Side-chain changes in a minibinder against an aminoglycoside phosphotransferase domain-containing protein

The surface covered by this binder spans a largely hydrophobic patch of strands, a helix bearing both acidic and nonpolar side chains, and the neighboring loops. It belongs to an aminoglycoside phosphotransferase domain-containing protein from Aspergillaceae, and the binder is a helical miniprotein of 82 residues.

Target sequence: MEPMISPVSDPHSRDLEGDFPLDGRNLDSVTDEALAGFLESAPVLHKLGATKVVRLSRHLVMKGGGSVLPCEAETLNFVASKTGIRAPRVHRAFQVEDETQYFGTKGYIVMDFIAG

Starting binder sequence: MPTEKELKEYKKIMRYSAVGYLDAVIKRMKEKGEDVSDLEKYVEILRKLDNGEEKNFSPEEAKFLREYAHKKILEFLEKNLQ

Folding the sequences together gives this model.
Amino acid sequence: MEPMISPVSDPHSRDLEGDFPLDGRNLDSVTDEALAGFLESAPVLHKLGATKVVRLSRHLVMKGGGSVLPCEAETLNFVASKTGIRAPRVHRAFQVEDETQYFGTKGYIVMDFIAG
Amino acid sequence: MPTEKELKEYKKIMRYSAVGYLDAVIKRMKEKGEDVSDLEKYVEILRKLDNGEEKNFSPEEAKFLREYAHKKILEFLEKNLQ
Repeated sequence: MEPMISPVSDPHSRDLEGDFPLDGRNLDSVTDEALAGFLESAPVLHKLGATKVVRLSRHLVMKGGGSVLPCEAETLNFVASKTGIRAPRVHRAFQVEDETQYFGTKGYIVMDFIAG
Repeated sequence: MPTEKELKEYKKIMRYSAVGYLDAVIKRMKEKGEDVSDLEKYVEILRKLDNGEEKNFSPEEAKFLREYAHKKILEFLEKNLQ
């Protein structure tokens, strides 16, 4: 009778507690390994080529893929801190080795969810 | 070409891309009469990355991305953005 798994969250929803993998958890308590795993299981907000943006919580998204490089997180941080342009704040960025990728890694950037 | 709906969706995706914000930076620098040629090259490389087009990189583009990302991105942008 009850769903075998939690219903797939509407990744654009803002109102449902418990719909996202980090609901009820502090980001600081989550390892890079666990975050990388969520690229495969969290609700997909956007997909462009091989890059995905997944919803981690009501407030956070993660952009991930083999073409996500450290320079993008650095650039976003620069824009947010130095230009007055309201870019999403980066909370975490890391790379995982992956020899199947063009650059030899998959990259991951955790940043603010932007409503609307 | 792209419909209004497709453009709207693309703009939402770009909220999570450095490209989406660097276009505003470039516009601001151009209005001040500043040279944006290196930044425009960087943005086009980032756009290819967003689109999964890295297999189309020349060795020159790959070298530029590596050098720009490692050491010069903050220096270049700070110098041109005050």

All structures and binding effects described here were computed, and none was tested experimentally. Each candidate was made by mutating the best design so far, and only predicted improvements were carried forward.

The first candidate carried p.Glu9Gln in the binder's first helix, where glutamate hydrogen-bonded to target His46. With it in place, the target was predicted to be engaged about as well as by the starting design. Glutamine kept the hydrogen bond, suggesting that the charge was dispensable.

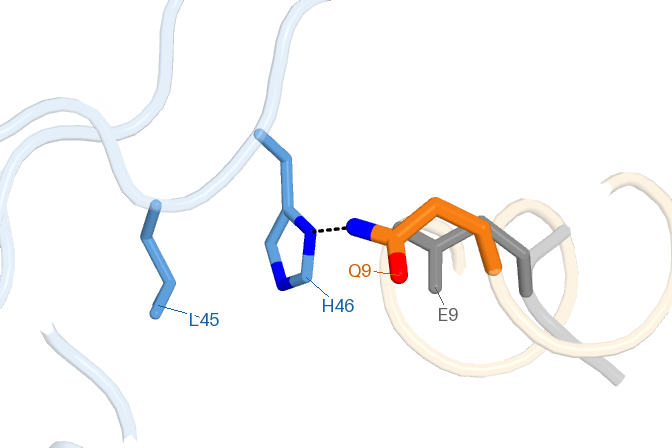
The p.Glu9Gln site, with the old side chain gray, the new one orange, and target Leu45 and His46 blue. These views use one predicted model apiece and draw its polar contacts as dashes; a bond that most other predictions lack is treated as absent in the text.

Next, p.Ser17Lys replaced a loop serine that hydrogen-bonded to target Glu72. This variant was predicted to lose affinity. Lysine only grazed Glu72 and its surroundings, so a long, positive side chain apparently could not substitute for the short hydroxyl.

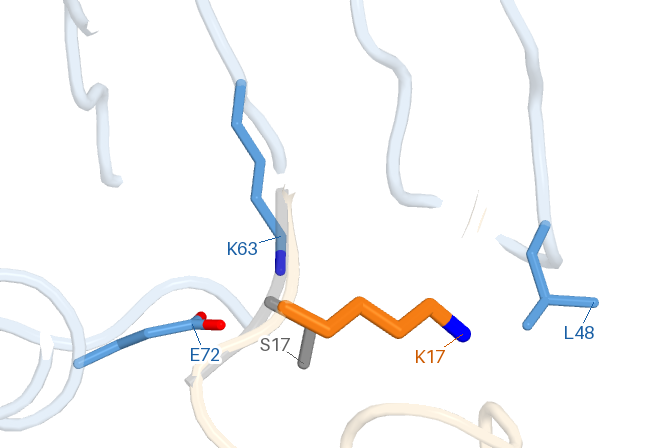
The p.Ser17Lys site with target Leu48, Lys63 and Glu72.

In the second helix, p.Ala18Phe changed an alanine that nestled against target Glu72, Thr75 and Leu76, its backbone hydrogen-bonded to Glu72. The modeled association was weaker than in the starting design. Phenylalanine kept those neighbors, but binder positions 17 and 18 both lost their hydrogen bonds to Glu72, probably displaced by the bulky ring.

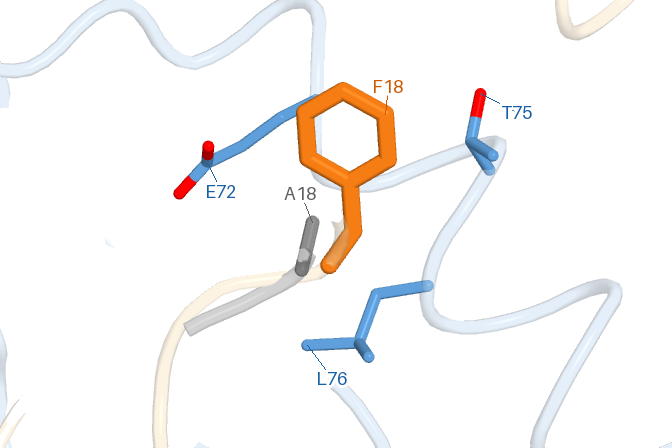
The p.Ala18Phe site with target Glu72, Thr75 and Leu76.

One candidate paired p.Ile13Met with p.Glu67Lys. Ile13, in the first helix, lay against target His46 and Leu48, while Glu67, in the fourth, had no stable target contact. Predicted binding was enhanced, and both mutations were kept. Methionine additionally reached target Lys47, Thr51 and Val53, whereas lysine found no partner. A flexible chain spreading over the strands is the likelier explanation, though neither mutation was tried alone.

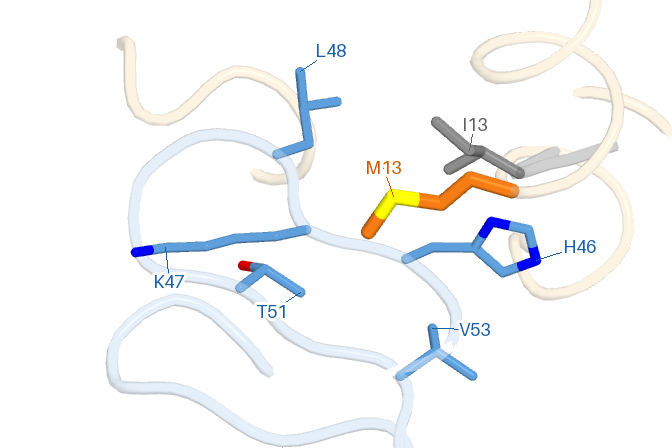
The p.Ile13Met site with target His46, Lys47, Leu48, Thr51 and Val53.

Another combined p.Met13Gln, at that methionine, with p.Arg28Tyr in the second helix, where arginine touched target Ile85 and hydrogen-bonded to the Thr83 backbone. Afterward, the binder was expected to hold on more loosely than the best design so far. Glutamine touched only target His46 and tyrosine made no lasting contact, so either loss could have been responsible.

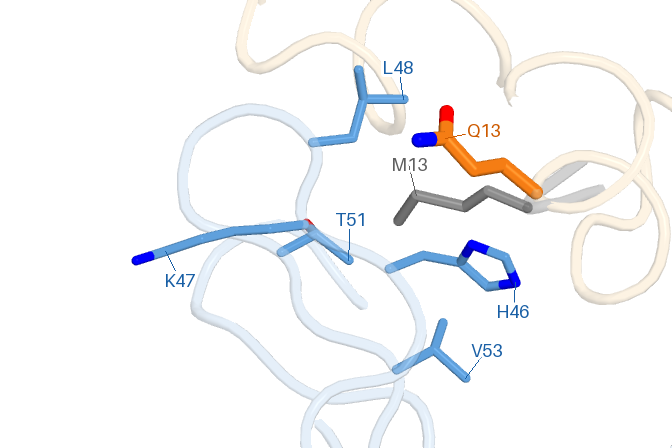
The p.Met13Gln site with target His46, Leu48 and Val53.

The mutation p.Tyr21Leu removed a second-helix ring that lay across target Leu76, Val79 and the loop from Ile85 to Pro88. With leucine in place, modeled engagement was worse. Only target Leu76, Val79 and Ala87 remained within its reach, suggesting that spanning helix and loop took a larger side chain.

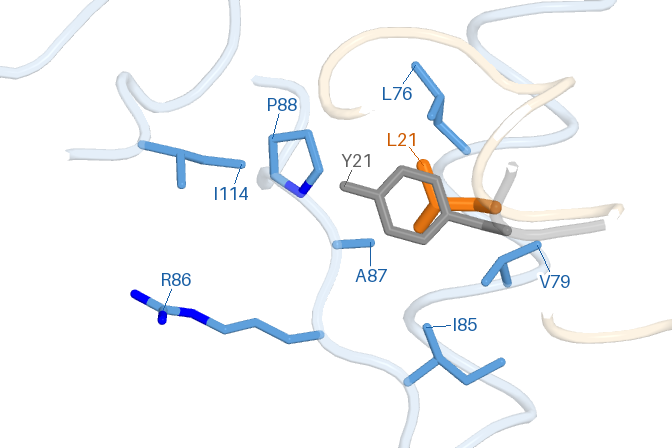
The p.Tyr21Leu site with target Leu76, Val79 and Ile85 through Pro88.

In the fifth helix, p.Leu74Arg replaced a leucine resting on target Glu74 and Phe78. The variant roughly kept its predicted affinity. Arginine formed no stable contact despite the nearby acid, so the leucine's packing seemed to contribute little at this stage.

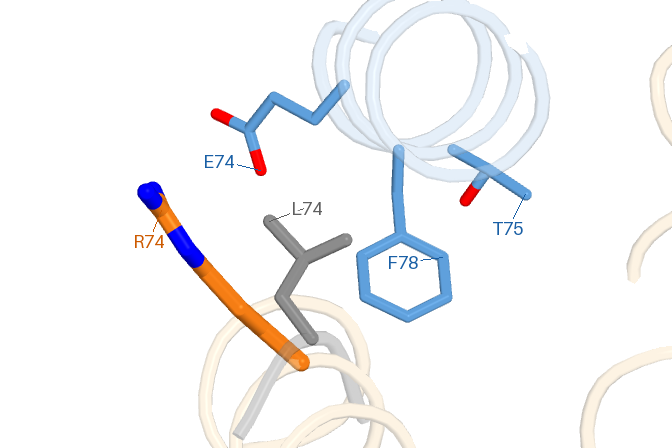
The p.Leu74Arg site with target Glu74, Thr75 and Phe78.

The pair p.Arg15Ile and p.Tyr16Phe altered the first helix. Both original residues touched target Ile114, and tyrosine also covered His46, Val53, Val61 and Met111. Arginine hydrogen-bonded to the target backbone at Gly116, and tyrosine at Ile114. The computed association was weaker in this variant. Isoleucine hardly reached the target, while phenylalanine stayed on the strands but lacked the hydroxyl. Losing either side-chain hydrogen bond could explain the decline.

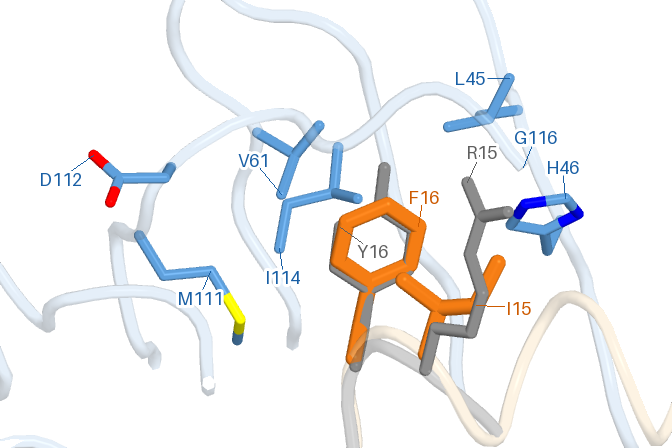
The p.Arg15Ile and p.Tyr16Phe sites with target Leu45, Val61, Ile114 and Gly116.

Then p.Ala18Asp revisited the alanine beside target Glu72, together with p.Asp50Ser in the third helix, where aspartate formed a salt bridge with target Lys63 but also lay near Glu72. Predicted binding was about preserved. Asp18 kept the backbone hydrogen bond despite facing a like charge, Ser50 lost contact, and binder Ser17 gained a hydrogen bond to target Lys63. Gains and losses may have canceled.

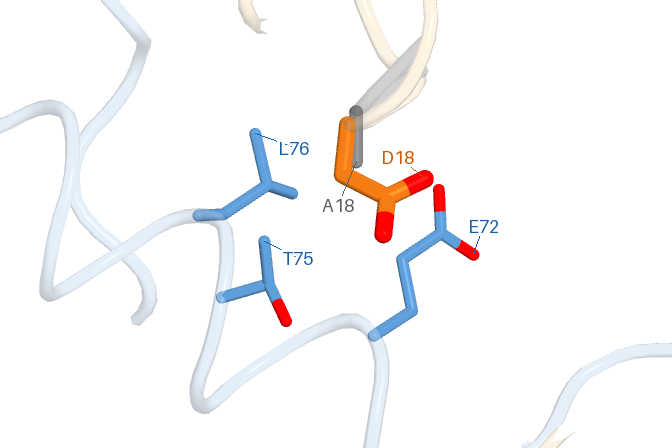
The p.Ala18Asp site with target Glu72, Thr75 and Leu76.

The mutations p.Met13Asn and p.Ser17Glu changed the methionine on the target strands and the serine bonded to target Glu72. After them, the binder was predicted to hold on far more loosely. Asparagine touched only target His46, and glutamate formed a salt bridge with target Lys63 while sitting close to Glu72. Lost packing and charge repulsion plausibly outweighed the new bridge.

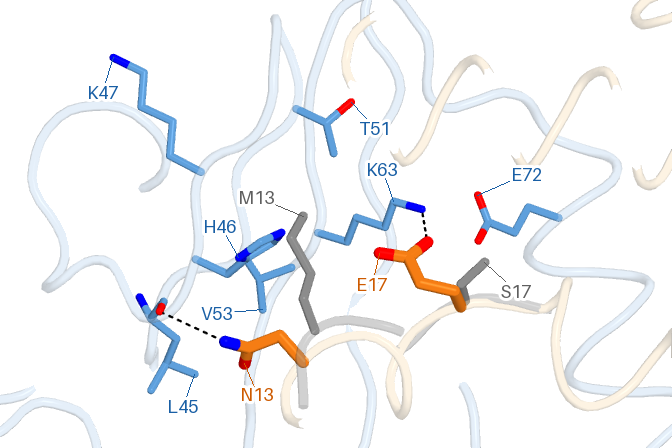
The p.Met13Asn and p.Ser17Glu sites with target His46, Val53, Lys63 and Glu72.

In the fifth helix, p.Leu77Val shortened a side chain lying against target Phe78. With valine in place, the target was predicted to be engaged better, and the mutation was kept. Valine still met Phe78, binder Lys71 gained a salt bridge to target Glu74, and binder Leu74 and Glu78 reached target Thr75 and Lys82, respectively. The smaller residue may have let the helix settle more favorably.

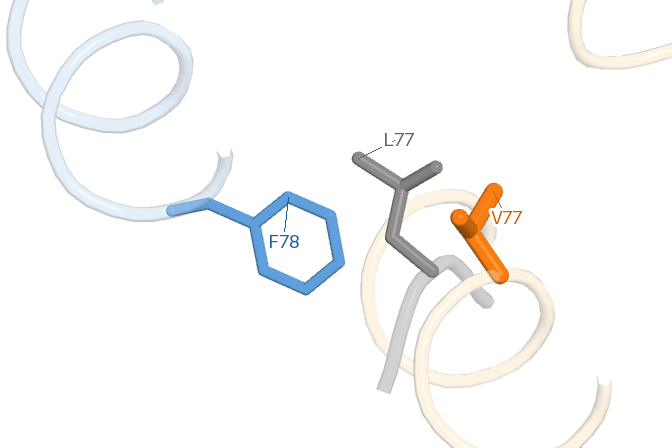
The p.Leu77Val site with target Phe78.

The mutation p.Met29Leu affected a second-helix position with no persistent target contact. This variant gained predicted affinity and became the best design so far. Leucine made no steady contact either, so the interface contacts did not explain the gain.

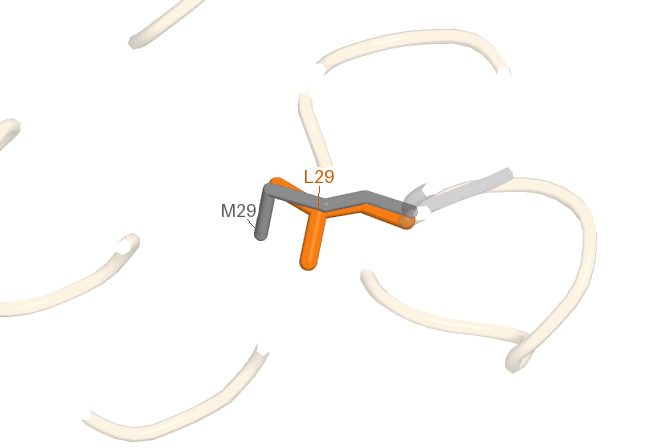
The p.Met29Leu site, with no target residue near enough to show.

Near the binder's C terminus, p.Leu81Val replaced a leucine that by then touched target Thr83. The modeled association was about as strong as before. Valine kept that contact, which apparently tolerated either aliphatic shape.

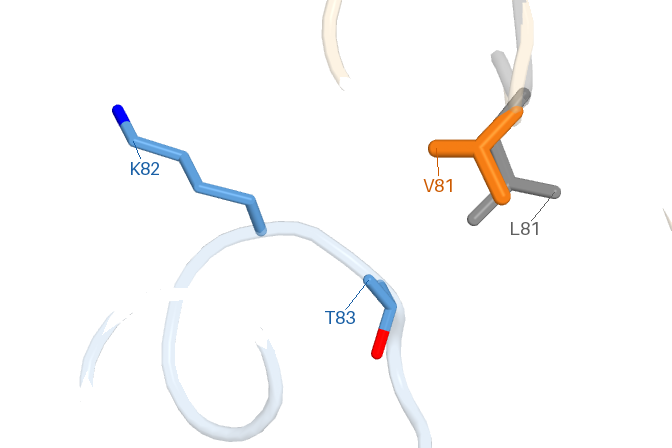
The p.Leu81Val site with target Lys82 and Thr83.

In a binder loop, p.Glu54Leu replaced a glutamate that hydrogen-bonded to target Ser67 and leaned on Tyr102 and Phe103. Predicted binding was greatly diminished. Leucine held none of these contacts, and binder Ser17 lost its bond to target Glu72, suggesting that the glutamate helped position the wider interface.

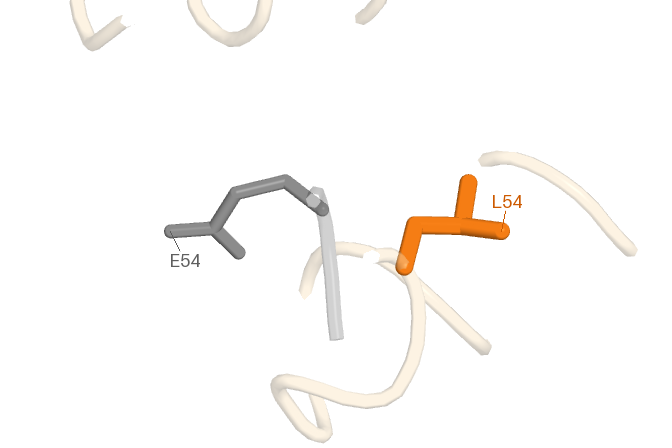
The p.Glu54Leu site, with the old binder superimposed on the new pose.

The mutation p.Tyr68Asp changed a loop residue with no regular partner on the target. Afterward, the binder was expected to hold on more loosely. Aspartate also lacked a partner, yet binder Ser17, Ala18 and Tyr21 each lost a contact with the target helix. The effect was presumably indirect, perhaps arising within the binder's own fold.

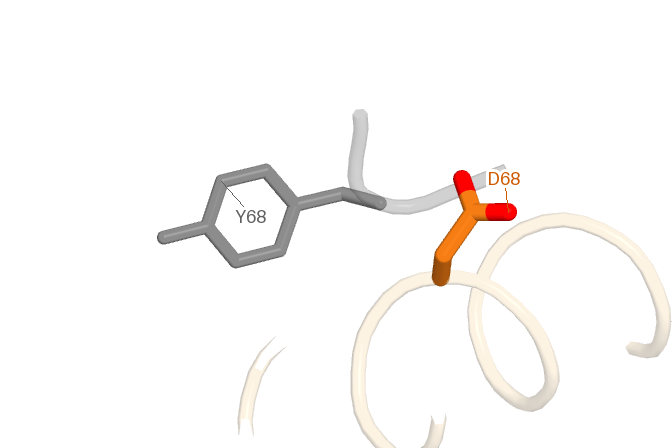
The p.Tyr68Asp site, with the old binder superimposed on the new pose.

The pair p.Lys12Phe and p.Ser17Val replaced a first-helix lysine that brushed target His46 and Gly116, and the serine bonded to target Glu72. The variant lost much of its predicted affinity. It could not be placed reliably on the target, so its contacts were unknown, although valine's side chain cannot supply serine's hydrogen bond.

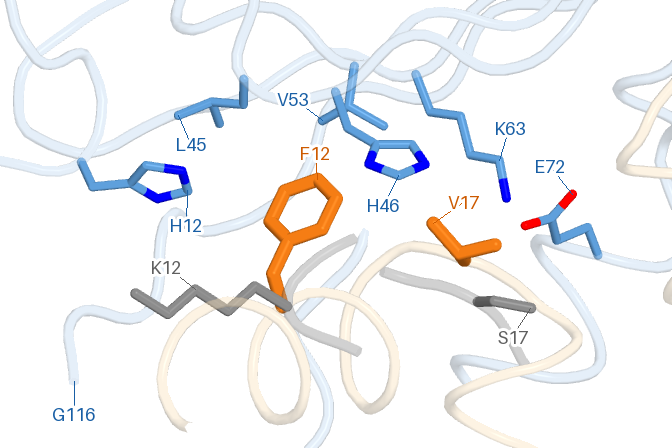
The p.Lys12Phe and p.Ser17Val sites with target His46, Lys63, Glu72 and Gly116.

The best design overall carried p.Ile13Met, p.Met29Leu, p.Glu67Lys and p.Leu77Val. It was predicted to bind far better than the starting design, and its interface was modeled with confidence.

Final binder sequence: MPTEKELKEYKKMMRYSAVGYLDAVIKRLKEKGEDVSDLEKYVEILRKLDNGEEKNFSPEEAKFLRKYAHKKILEFVEKNLQ

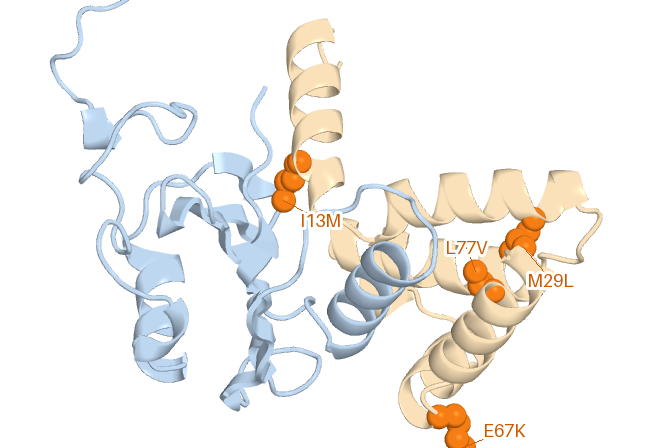
The final complex, with the target pale blue, the binder pale orange and the mutated side chains as orange spheres.

Against the target's strands, the predictions favor a long, flexible, nonpolar residue such as methionine at binder position 13, with Arg15 and Tyr16 hydrogen-bonding to the adjacent target backbone, although this evidence came from paired mutations. Along the target helix, they favor a small hydrogen-bond donor at binder position 17, a compact residue at 18 and a broad aromatic ring at 21. They also favor binder Val77 against target Phe78, binder Glu54 beside target Ser67, and, for less evident reasons, binder Leu29 and Tyr68.

Binder positions 9, 74 and 81 tolerated the replacements tried. The predictions argue against polar amides at 13, bulk at 18, a smaller side chain at 21, and giving up the hydrogen bonds at 17 or 54, even for a charge or a hydrophobic group that looks complementary to the target.